# Reshaping a minibinder for a bacterial Ig-like domain

The surface this binder covers is a patchwork of helices, strands and loops on its target, a bacterial Ig-like domain-containing protein. It mixes aromatic and aliphatic side chains with polar ones and stretches of exposed backbone. The binder is a 64-residue minibinder with two helices.

Target sequence: MKTIFESPAERPAPFDMRRALRARRVGSIWAVEHYDLFGRLKSLEPSIRNIVPDEGLDAYQDIMGNAATQITTWYVVLFESDTTPAAGHTYAVPVYTEVNAAIDEATRPEWVEAASSGGSITNSANKATFTFNATKTAYGAALVGGGSAPTTKGDTAGGGTLLCSVKFGTAKPVVSADVLKITVTLNATDVP

Starting binder: DKIFEFWLKIFYLISEDFLERYKESDDDKSEETKEEYESFLEIKKKFLDNADKYKKEEEKKKKQ

Predicted starting complex, target first:
């Protein structure tokens, strides 16, 4: 292999799956629908883009390339802090404050995806639904899974994975009985 | 299993992108280019082996 006197510039250039995934623009597209207690649409934000963070890309590589246990079920969370997602955020240290007691759902709603098509996979046919029982402001959302407590609202210690997250273009002030419906699409776009 | 199929499709797209870049490279004789290609082949083998493994696990579930 390399000698101890070999400079860093002479190291092999191994194929880097994380770099390849980012160059392919593997990322997320989010839609947020906000309804009042009568089911009337209060707002719609149809196409909010963000990246897949490093933890999410590492999970992909570990599951597909390193025999890690597959994470087959993913869950949507909302966050109530004004947090801008970054590549270094993780499930254990997401930097956001998850919406917890203000929603009626006992656990994090499941991301119920359809079969992938054209390099994308989405839950648009079965949106994640959050029914509020208090006044809050939702600033964004995340997709989480794995570990010992992936359904538990507020969990950061269960060893799960943060697959992707987004800050909404406009914060969503909700009151009791309001509903947010979240669509998450994972996709890749062609590289020029 | 649906998200697994998504990632498998993404892997195939990345493989096509990489192989196209490698074939178009004028430095195909460099040691770094050859080592990157060999590293890619190793990763590709691991991904395909794991895809076979997950397929067999899915067949076991259907027998229940």
């Amino acid at each position: 292999m390399k000698t101890i006197f070999e400079s860093p510039a002479e190291r092999p250039a191994p194929f880097d799956m994380r770099r390849a995934l980012r160059a392919r623009r593997v990322g997320s597209i989010w839609a947020v629908e906000h309804y009042d207690l009568f089911g009337r649409l209060k707002s719609l934000e149809p196409s909010i883009r963000n990246i897949v963070p490093d933890e999410g890309l590492d999970a992909y590589q570990d599951i597909m390339g390193n025999a890690a246990t597959q994470i087959t079920t993913w869950y949507v969370v909302l966050f109530e802090s004004d947090t801008t997602p970054a590549a270094g955020h993780t499930y254990a240290v997401p930097v956001y404050t998850e919406v917890n007691a203000a929603i009626d759902e006992a656990t994090r709603p499941e991301w119920v995806e359809a079969a992938s098509s054209g390099g994308s996979i989405t839950n648009s046919a079965n949106k994640a639904t959050f029914t509020f029982n208090a006044t809050k402001t939702a600033y964004g959302a995340a997709l989480v899974g794995g570990g010992s407590a992936p359904t538990t609202k507020g969990d950061t210690a269960g060893g799960g994975t943060l697959l992707c997250s987004v800050k909404f273009g406009t914060a969503k002030p909700v009151v009791s009985a309001d509903v947010l419906k979240i669509t998450v699409t994972l996709n890749a776009t062609d590289v020029p | 299993d649906k998200i697994f199929e998504f990632w498998l499709k993404i892997f195939y797209l990345i493989s096509e992108d990489f192989l196209e870049r490698y074939k178009e490279s004028d430095d195909d004789k460099s040691e770094e280019t050859k080592e990157e290609y060999e590293s890619f082949l190793e990763i590709k083998k691991k991904f395909l082996d794991n895809a076979d493994k997950y397929k067999k696990e899915e067949e076991k579930k259907k027998k229940q």

Every structure and binding effect described here is predicted by computation, not measured. Each variant is built from the current lead and compared with it, and all replacements are in the binder. The first lead is the starting design, which has no reliable modelled position on the target.

## Phe6 to Leu, Phe47 to Asp, Lys53 to Arg

If you try these three replacements, what outcome for binding do you anticipate?

Prediction: A decline. The first helix loses an aromatic ring, and the second trades another for a negative charge. Neither design docks convincingly, so contacts cannot explain the drop.

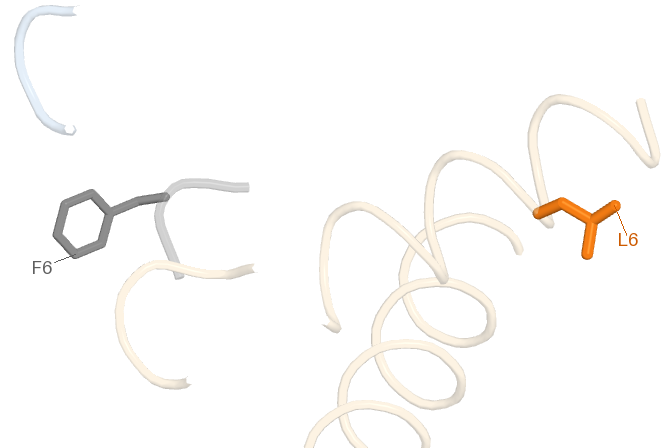
Phe6 to Leu, with the old binder overlaid on the new pose and no target residue near enough to draw; close-ups show old side chains gray, new ones orange and target residues blue. Here and below, any dashes link polar atoms that lie close in one sampled model; a bond that most other predictions lack is treated as absent in the text.

## Ile14 to Val, Phe47 to Leu

Is binding preserved in this variant?

Prediction: No, it is reduced. One side chain in each helix shrinks while staying hydrophobic. The binder's placement remains uncertain, and the cause with it.

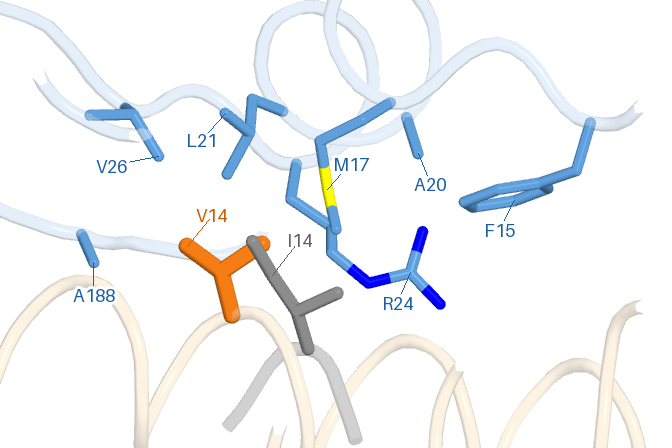
Ile14 to Val, with target residues including Ala20, Leu21 and Arg24.

## Leu8 to Phe, Glu32 to Ile

True or false: this pair weakens binding.

Prediction: True, it becomes weaker. The first helix gains a ring and the second loses an acid. The added hydrophobicity brings no dependable pose.

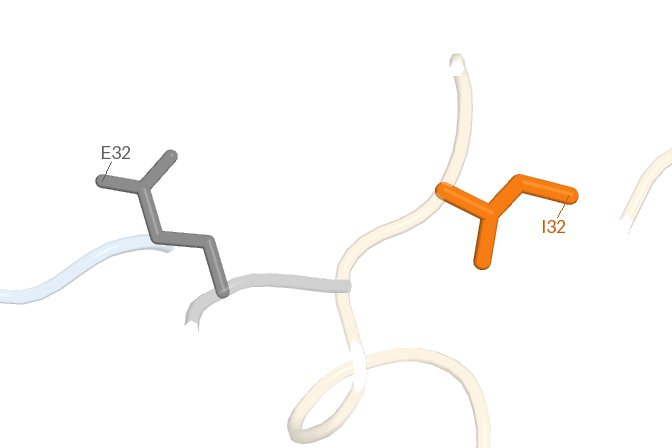
Glu32 to Ile, with the old binder overlaid on the new pose and no target residue within drawing range.

## Phe6 to Trp, Phe47 to Ile

What do you expect these replacements to do to binding?

Prediction: A decline. The ring in the first helix grows, while the one in the second gives way to a branched side chain. Without a trustworthy interface, neither can be singled out.

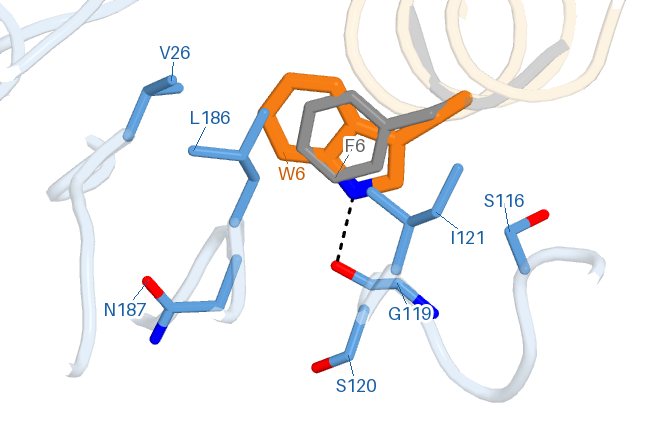
Phe6 to Trp, with target residues including Val26, Gly119, Ile121 and Leu186.

## Tyr22 to Phe, Lys45 to Asn

Does binding hold up in this variant?

Prediction: No, it falls. The first helix loses a hydroxyl and the second a positive charge. Asn is also less suited to helices than Lys, though no contacts are available to identify a cause.

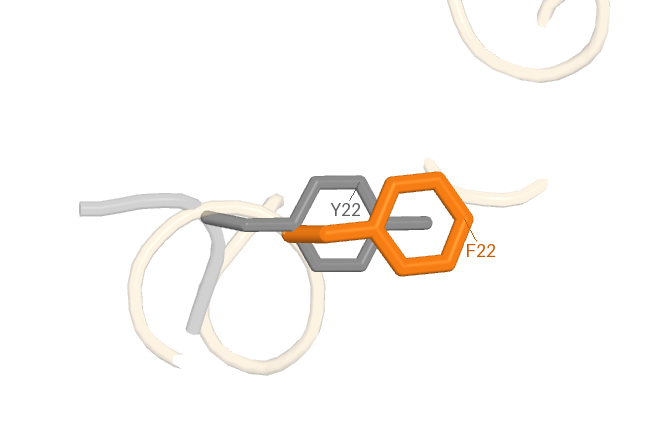
Tyr22 to Phe, with no target residue close enough to show.

## Lys2 to Glu, Glu35 to Arg, Ser39 to Leu

True or false: these replacements make a weaker binder.

Prediction: True. Charges reverse in both helices, and a small polar residue in the second becomes hydrophobic. The binder still has no settled place on the target.

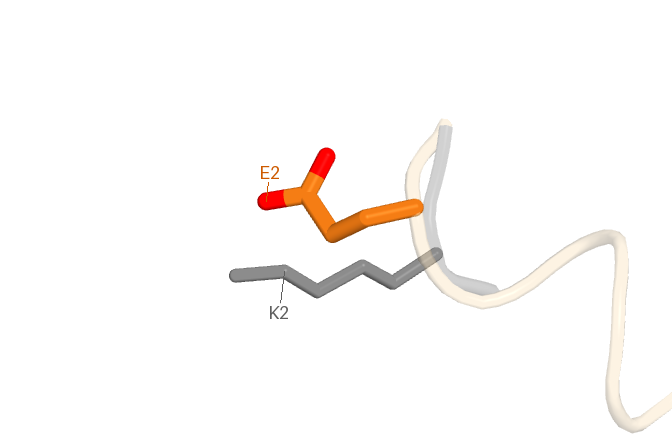
Lys2 to Glu, with the old binder overlaid on the new pose and no target residue near enough to appear.

## Ile10 to His, Glu35 to Met

How do you anticipate binding will respond to this pair?

Prediction: It declines. A polar ring replaces an aliphatic group in the first helix, and the second loses an acid. The modelled complex is too uncertain to say which matters.

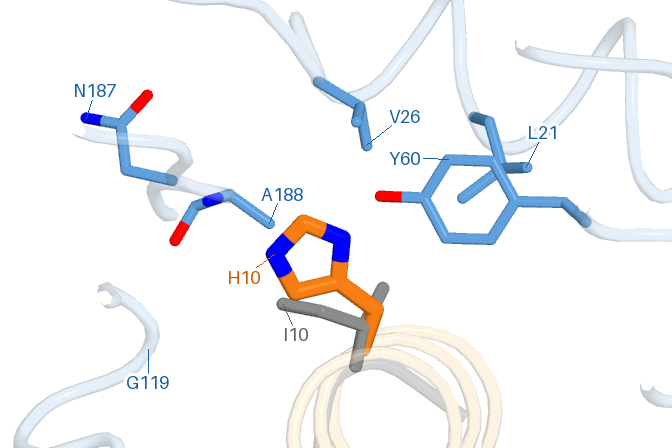
Ile10 to His, with target residues including Val26, Tyr60 and Ala188.

## Phe40 to Ile, Lys46 to Gln

Is binding preserved with these replacements?

Prediction: No, it is reduced. The second helix gives up an aromatic ring and a positive charge. The pose stays unresolved, leaving the loss unexplained.

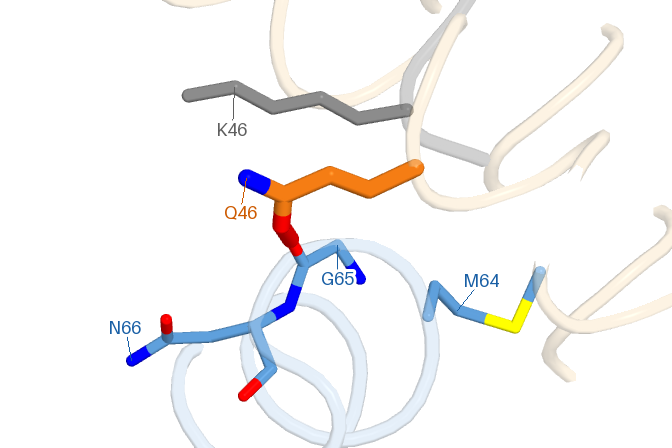
Lys46 to Gln, with target residues Met64, Gly65 and Asn66.

## Trp7 to Tyr, Leu8 to Phe, Glu32 to Gln

True or false: this variant binds more weakly.

Prediction: True, binding weakens. Neighboring side chains in the first helix shrink and grow, while an acid in the second becomes an amide. Leu8 to Phe and the loss of Glu32 again occur together, so their effects cannot be separated, and no reliable contacts emerge.

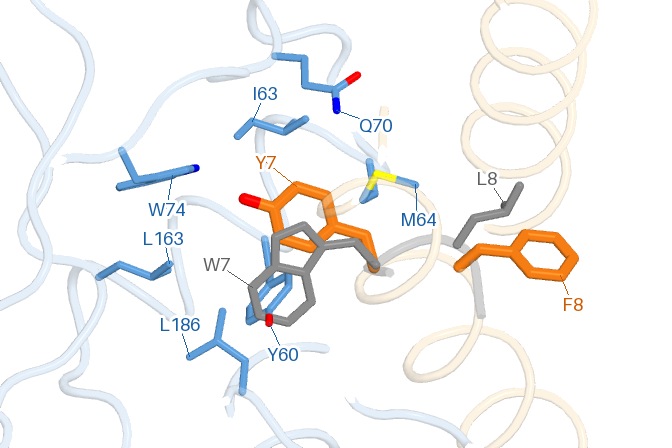
Trp7 to Tyr and Leu8 to Phe, with target residues including Tyr60, Ile63, Met64 and Trp74.

## Phe4 to Met, Lys9 to Gln

If you make both replacements, what happens to binding?

Prediction: Essentially no change. In the first helix, Met keeps position 4 hydrophobic and Gln keeps position 9 polar. A tie between two poorly placed designs says little about either site, and the lead stays.

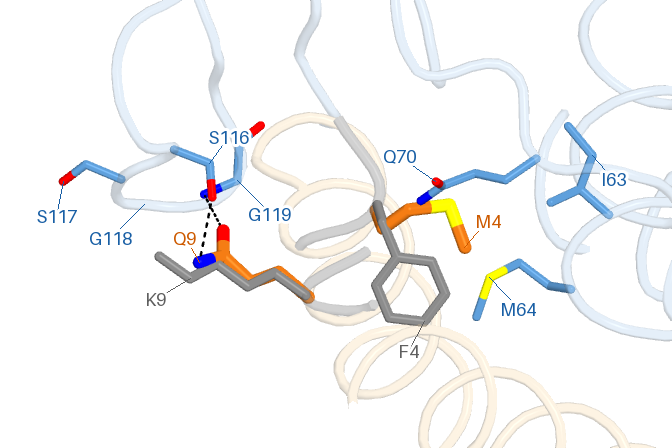
Lys9 to Gln and Phe4 to Met, with target residues including Ile63, Met64, Ser116 and Gly119.

## Lys2 to Tyr, Phe47 to Ile

Does this variant retain its binding?

Prediction: No, binding drops. The first helix gains a ring near its start and the second loses one, with no credible pose. Both variants containing Ile47 fare worse, but each carries another replacement.

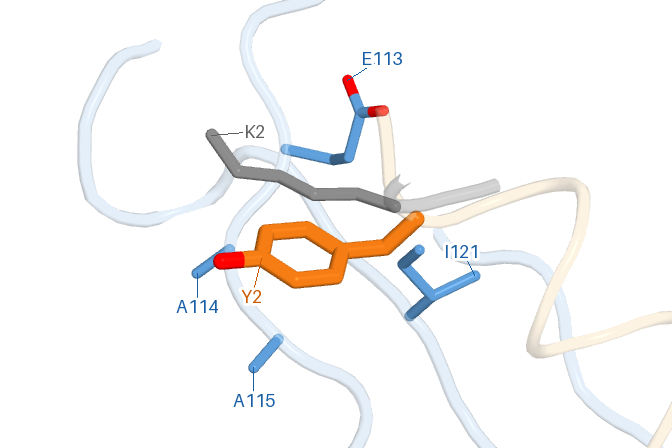
Lys2 to Tyr, with target residues Glu113, Ala114, Ala115 and Ile121.

## Asp1 to Tyr, Glu35 to Tyr, Lys46 to Leu

True or false: this combination weakens binding.

Prediction: True, it becomes weaker. Charged residues at the N-terminus and in the second helix turn aromatic or aliphatic. Such groups generally help when they have somewhere to pack, and no dependable site appears here.

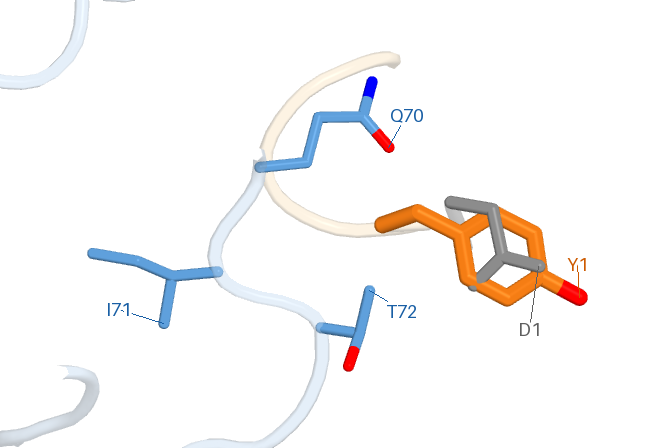
Asp1 to Tyr, with target residues Gln70, Ile71 and Thr72.

## Ile14 to Val, Glu32 to Asp

What outcome for binding would you expect from this pair?

Prediction: Essentially no change. Each helix has a side chain shortened by one carbon with its character intact. Docking remains uncertain, and the starting design is still the lead. The contrast with the earlier Val14 variant hints that Leu47 contributed to that decline.

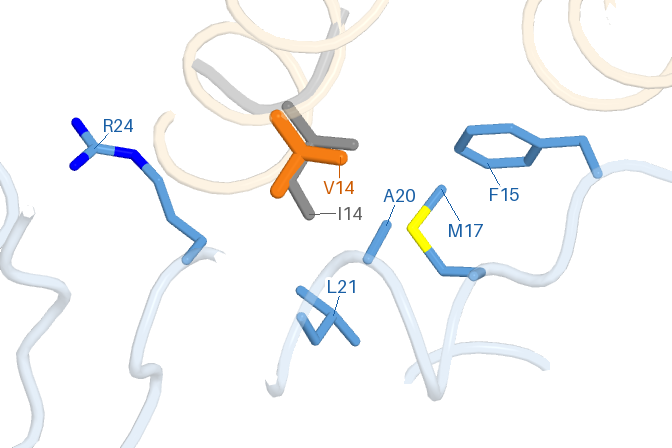
Ile14 to Val, with target residues including Met17, Ala20, Leu21 and Arg24.

## Phe6 to Trp, Thr33 to Asp

Is binding preserved in this variant?

Prediction: Preserved and improved. The binder now takes a defined position where before it had none. Trp6, in the first helix, lies against the target's Val26, Gly119, Ser120, Ile121, Leu186 and Asn187, and hydrogen-bonds to the backbone of Gly119. Tryptophan suits such a site, offering a broad nonpolar face and a ring NH that Phe lacks. Asp33, in the second helix, makes no lasting contact with the target.

Trp6 looks like an anchor, yet it fares worse when paired with Ile47. Its benefit may therefore depend on the rest of the binder, and Asp33 could contribute indirectly. Both replacements enter the new lead.

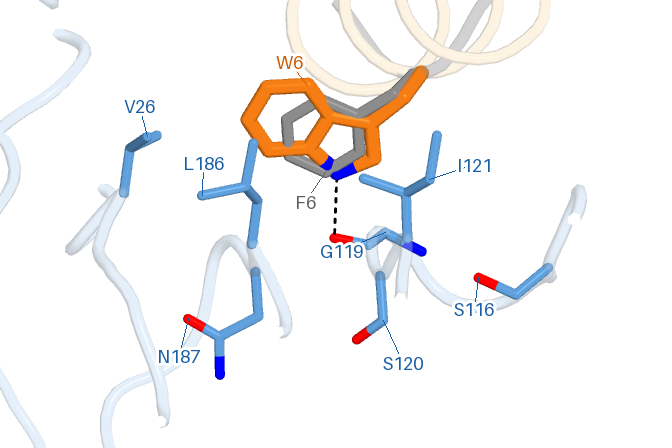
Phe6 to Trp, with target residues including Val26, Gly119, Ser120, Ile121 and Leu186.

## Trp7 to Met, Ile10 to Val

True or false: these replacements make the current lead a weaker binder.

Prediction: False, it becomes a much stronger binder. Both sit in the first helix. Trp7 rests on the target's Tyr60, Ile63, Met64 and Trp74. Met7 gives up Trp74 but keeps the others, along with the hydrogen bond from its own backbone to Tyr60. Ile10 touches the target's Gly119, whereas Val10 meets Tyr60 and Ala188.

Elsewhere, the binder's Ile3 reaches target Leu186 and its Asn50 reaches target Gly65 and Asn66, while its Phe47 leaves target Tyr60. Slimmer hydrophobic side chains may let the helix seat better, though the credit cannot be divided between them. This variant becomes the lead.

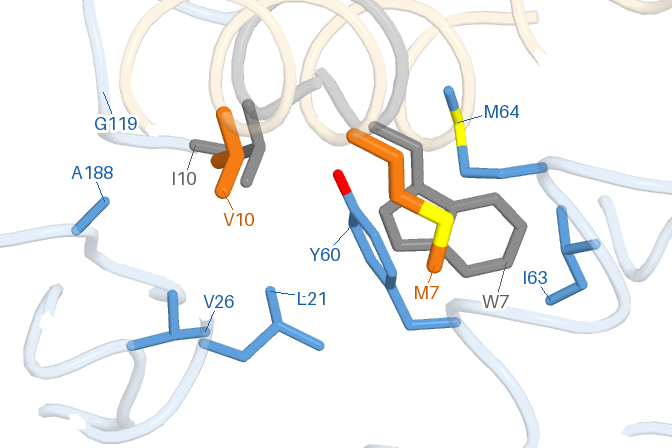
Trp7 to Met and Ile10 to Val, with target residues including Tyr60, Ile63, Met64 and Ala188.

## Asp1 to Ser, Lys9 to Glu, Phe47 to Val

If you add these three replacements, what do you anticipate for binding?

Prediction: An improvement. At the N-terminus, Ser1 keeps the contact Asp1 makes with target Thr72 and adds a hydrogen bond to target Gln70. In the first helix, Lys9 hydrogen-bonds to target Ser116, including its backbone. Glu9 still bonds to Ser116 but finds the backbone of Gly119 instead, as suits a carboxylate beside a loop with exposed NH groups. In the second helix, Phe47 covers the target's Met17, Met64 and Gly65, while Val47 touches only Met64.

The binder's Tyr54 gains hydrogen bonds to the target backbone at Ile63 and Ala68, and its Glu32 meets target Pro12. Binder residues Ile3, Trp6 and Phe11 lose touch with target Leu186, Asn187 and Met17, respectively.

New polar contacts may outweigh the lost packing. Since every earlier replacement of Phe47 accompanies a decline, smaller is not necessarily better there. All three replacements carry forward.

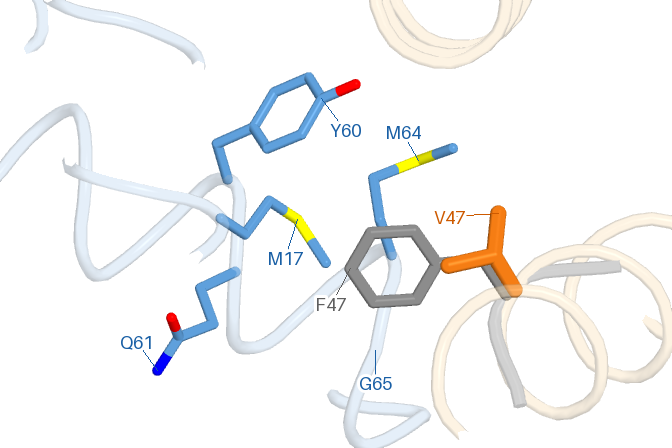
Phe47 to Val, with target residues including Met17, Tyr60, Met64 and Gly65.

## Glu32 to Gln, Glu36 to Met

Does binding survive this pair of replacements?

Prediction: No, it is sharply reduced. Both remove acids from the second helix. Glu32 lies against the target's Arg11 and Pro12, but Gln32 retains only Pro12. Met36 rests on target Phe15, just as Glu36 does. The binder's Phe11 regains target Met17, while its Tyr54 loses its hydrogen bonds to the target backbone at Ile63 and Ala68.

Losing negative charge near target Arg11 may loosen the whole helix. That fits the earlier results at position 32, where Ile and Gln accompany declines and Asp does not, but no variant isolates the position. The lead is unchanged.

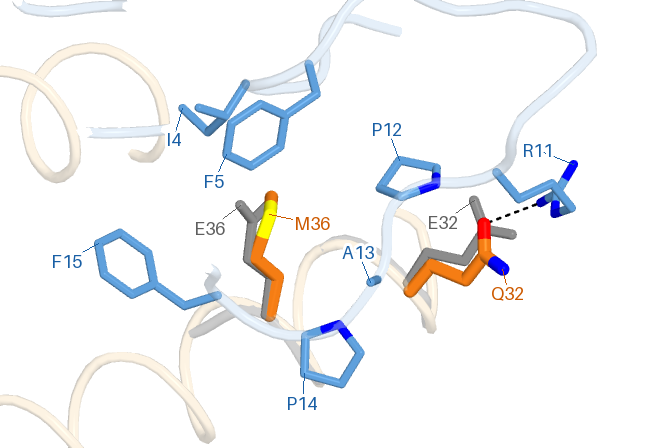
Glu36 to Met and Glu32 to Gln, with target residues including Arg11, Pro12, Pro14 and Phe15.

## Ser30 to Thr, Lys53 to Arg

True or false: this pair weakens binding.

Prediction: False; binding barely shifts. Position 30, in the loop between the helices, has no persistent target contact as Ser or Thr. In the second helix, Lys53 and Arg53 each only graze target Ala67. The binder's Glu32 gains a salt bridge with target Arg11, without a clear overall benefit. These conservative changes seem too peripheral to matter, and neither is kept.

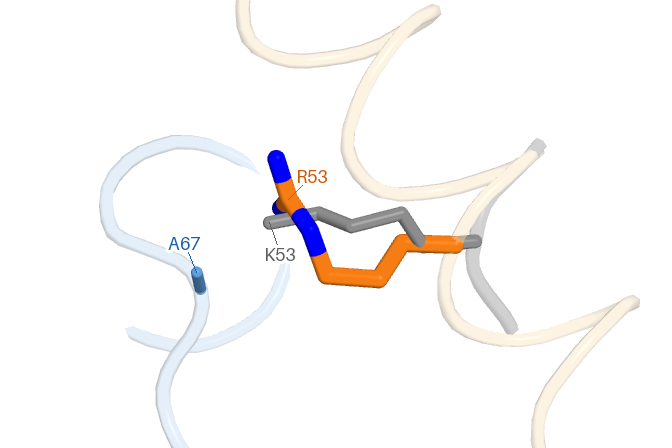
Lys53 to Arg, with target residue Ala67.

## What this target wants from a binder

The best design carries Asp1 to Ser, Phe6 to Trp, Trp7 to Met, Lys9 to Glu, Ile10 to Val, Thr33 to Asp and Phe47 to Val. It is predicted to bind far better than the start, with a confidently modelled interface.

Final binder: SKIFEWMLEVFYLISEDFLERYKESDDDKSEEDKEEYESFLEIKKKVLDNADKYKKEEEKKKKQ

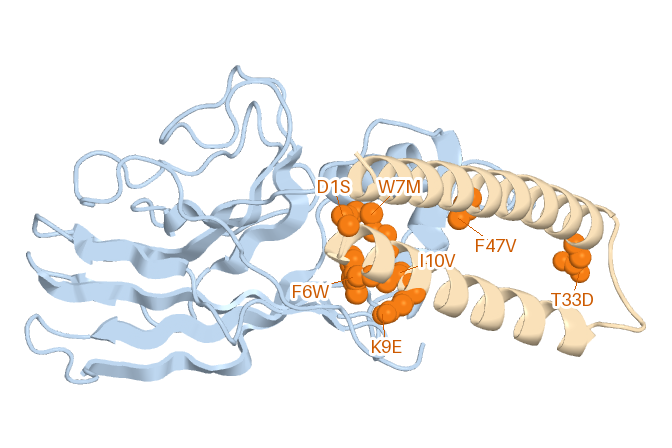
The whole final complex, with the target pale blue, the binder pale orange and side chains that differ from the start as orange spheres.

The predictions favor a hydrophobic first helix with carefully sized side chains. Binder position 6 suits a broad ring that can donate a hydrogen bond to target Gly119. Positions 7 and 10 suit the slimmer Met and Val beside target Tyr60, while Phe4, Leu8 and the second helix's Val47 join Met7 around target Met64.

Polar groups line this core. The binder's Ser1 bonds to target Gln70, Glu9 to the loop holding target Ser116 and Gly119, and Asn50 and Tyr54 to the target backbone at Ile63, Met64 and Ala68. Farther along, the binder's Phe18, Phe40 and Ile43 gather on target Phe15. Acids face the target's arginines, with Asp17 at Arg24, and Glu32 and Glu35 at Arg11.

The predictions argue against neutralizing binder Glu32 and Glu36 together, against returning to the bulkier Trp7 and Ile10 pair, and against adding hydrophobic groups with no evident packing partner. Because every variant combines replacements, these preferences are firmer for the combinations than for any single residue.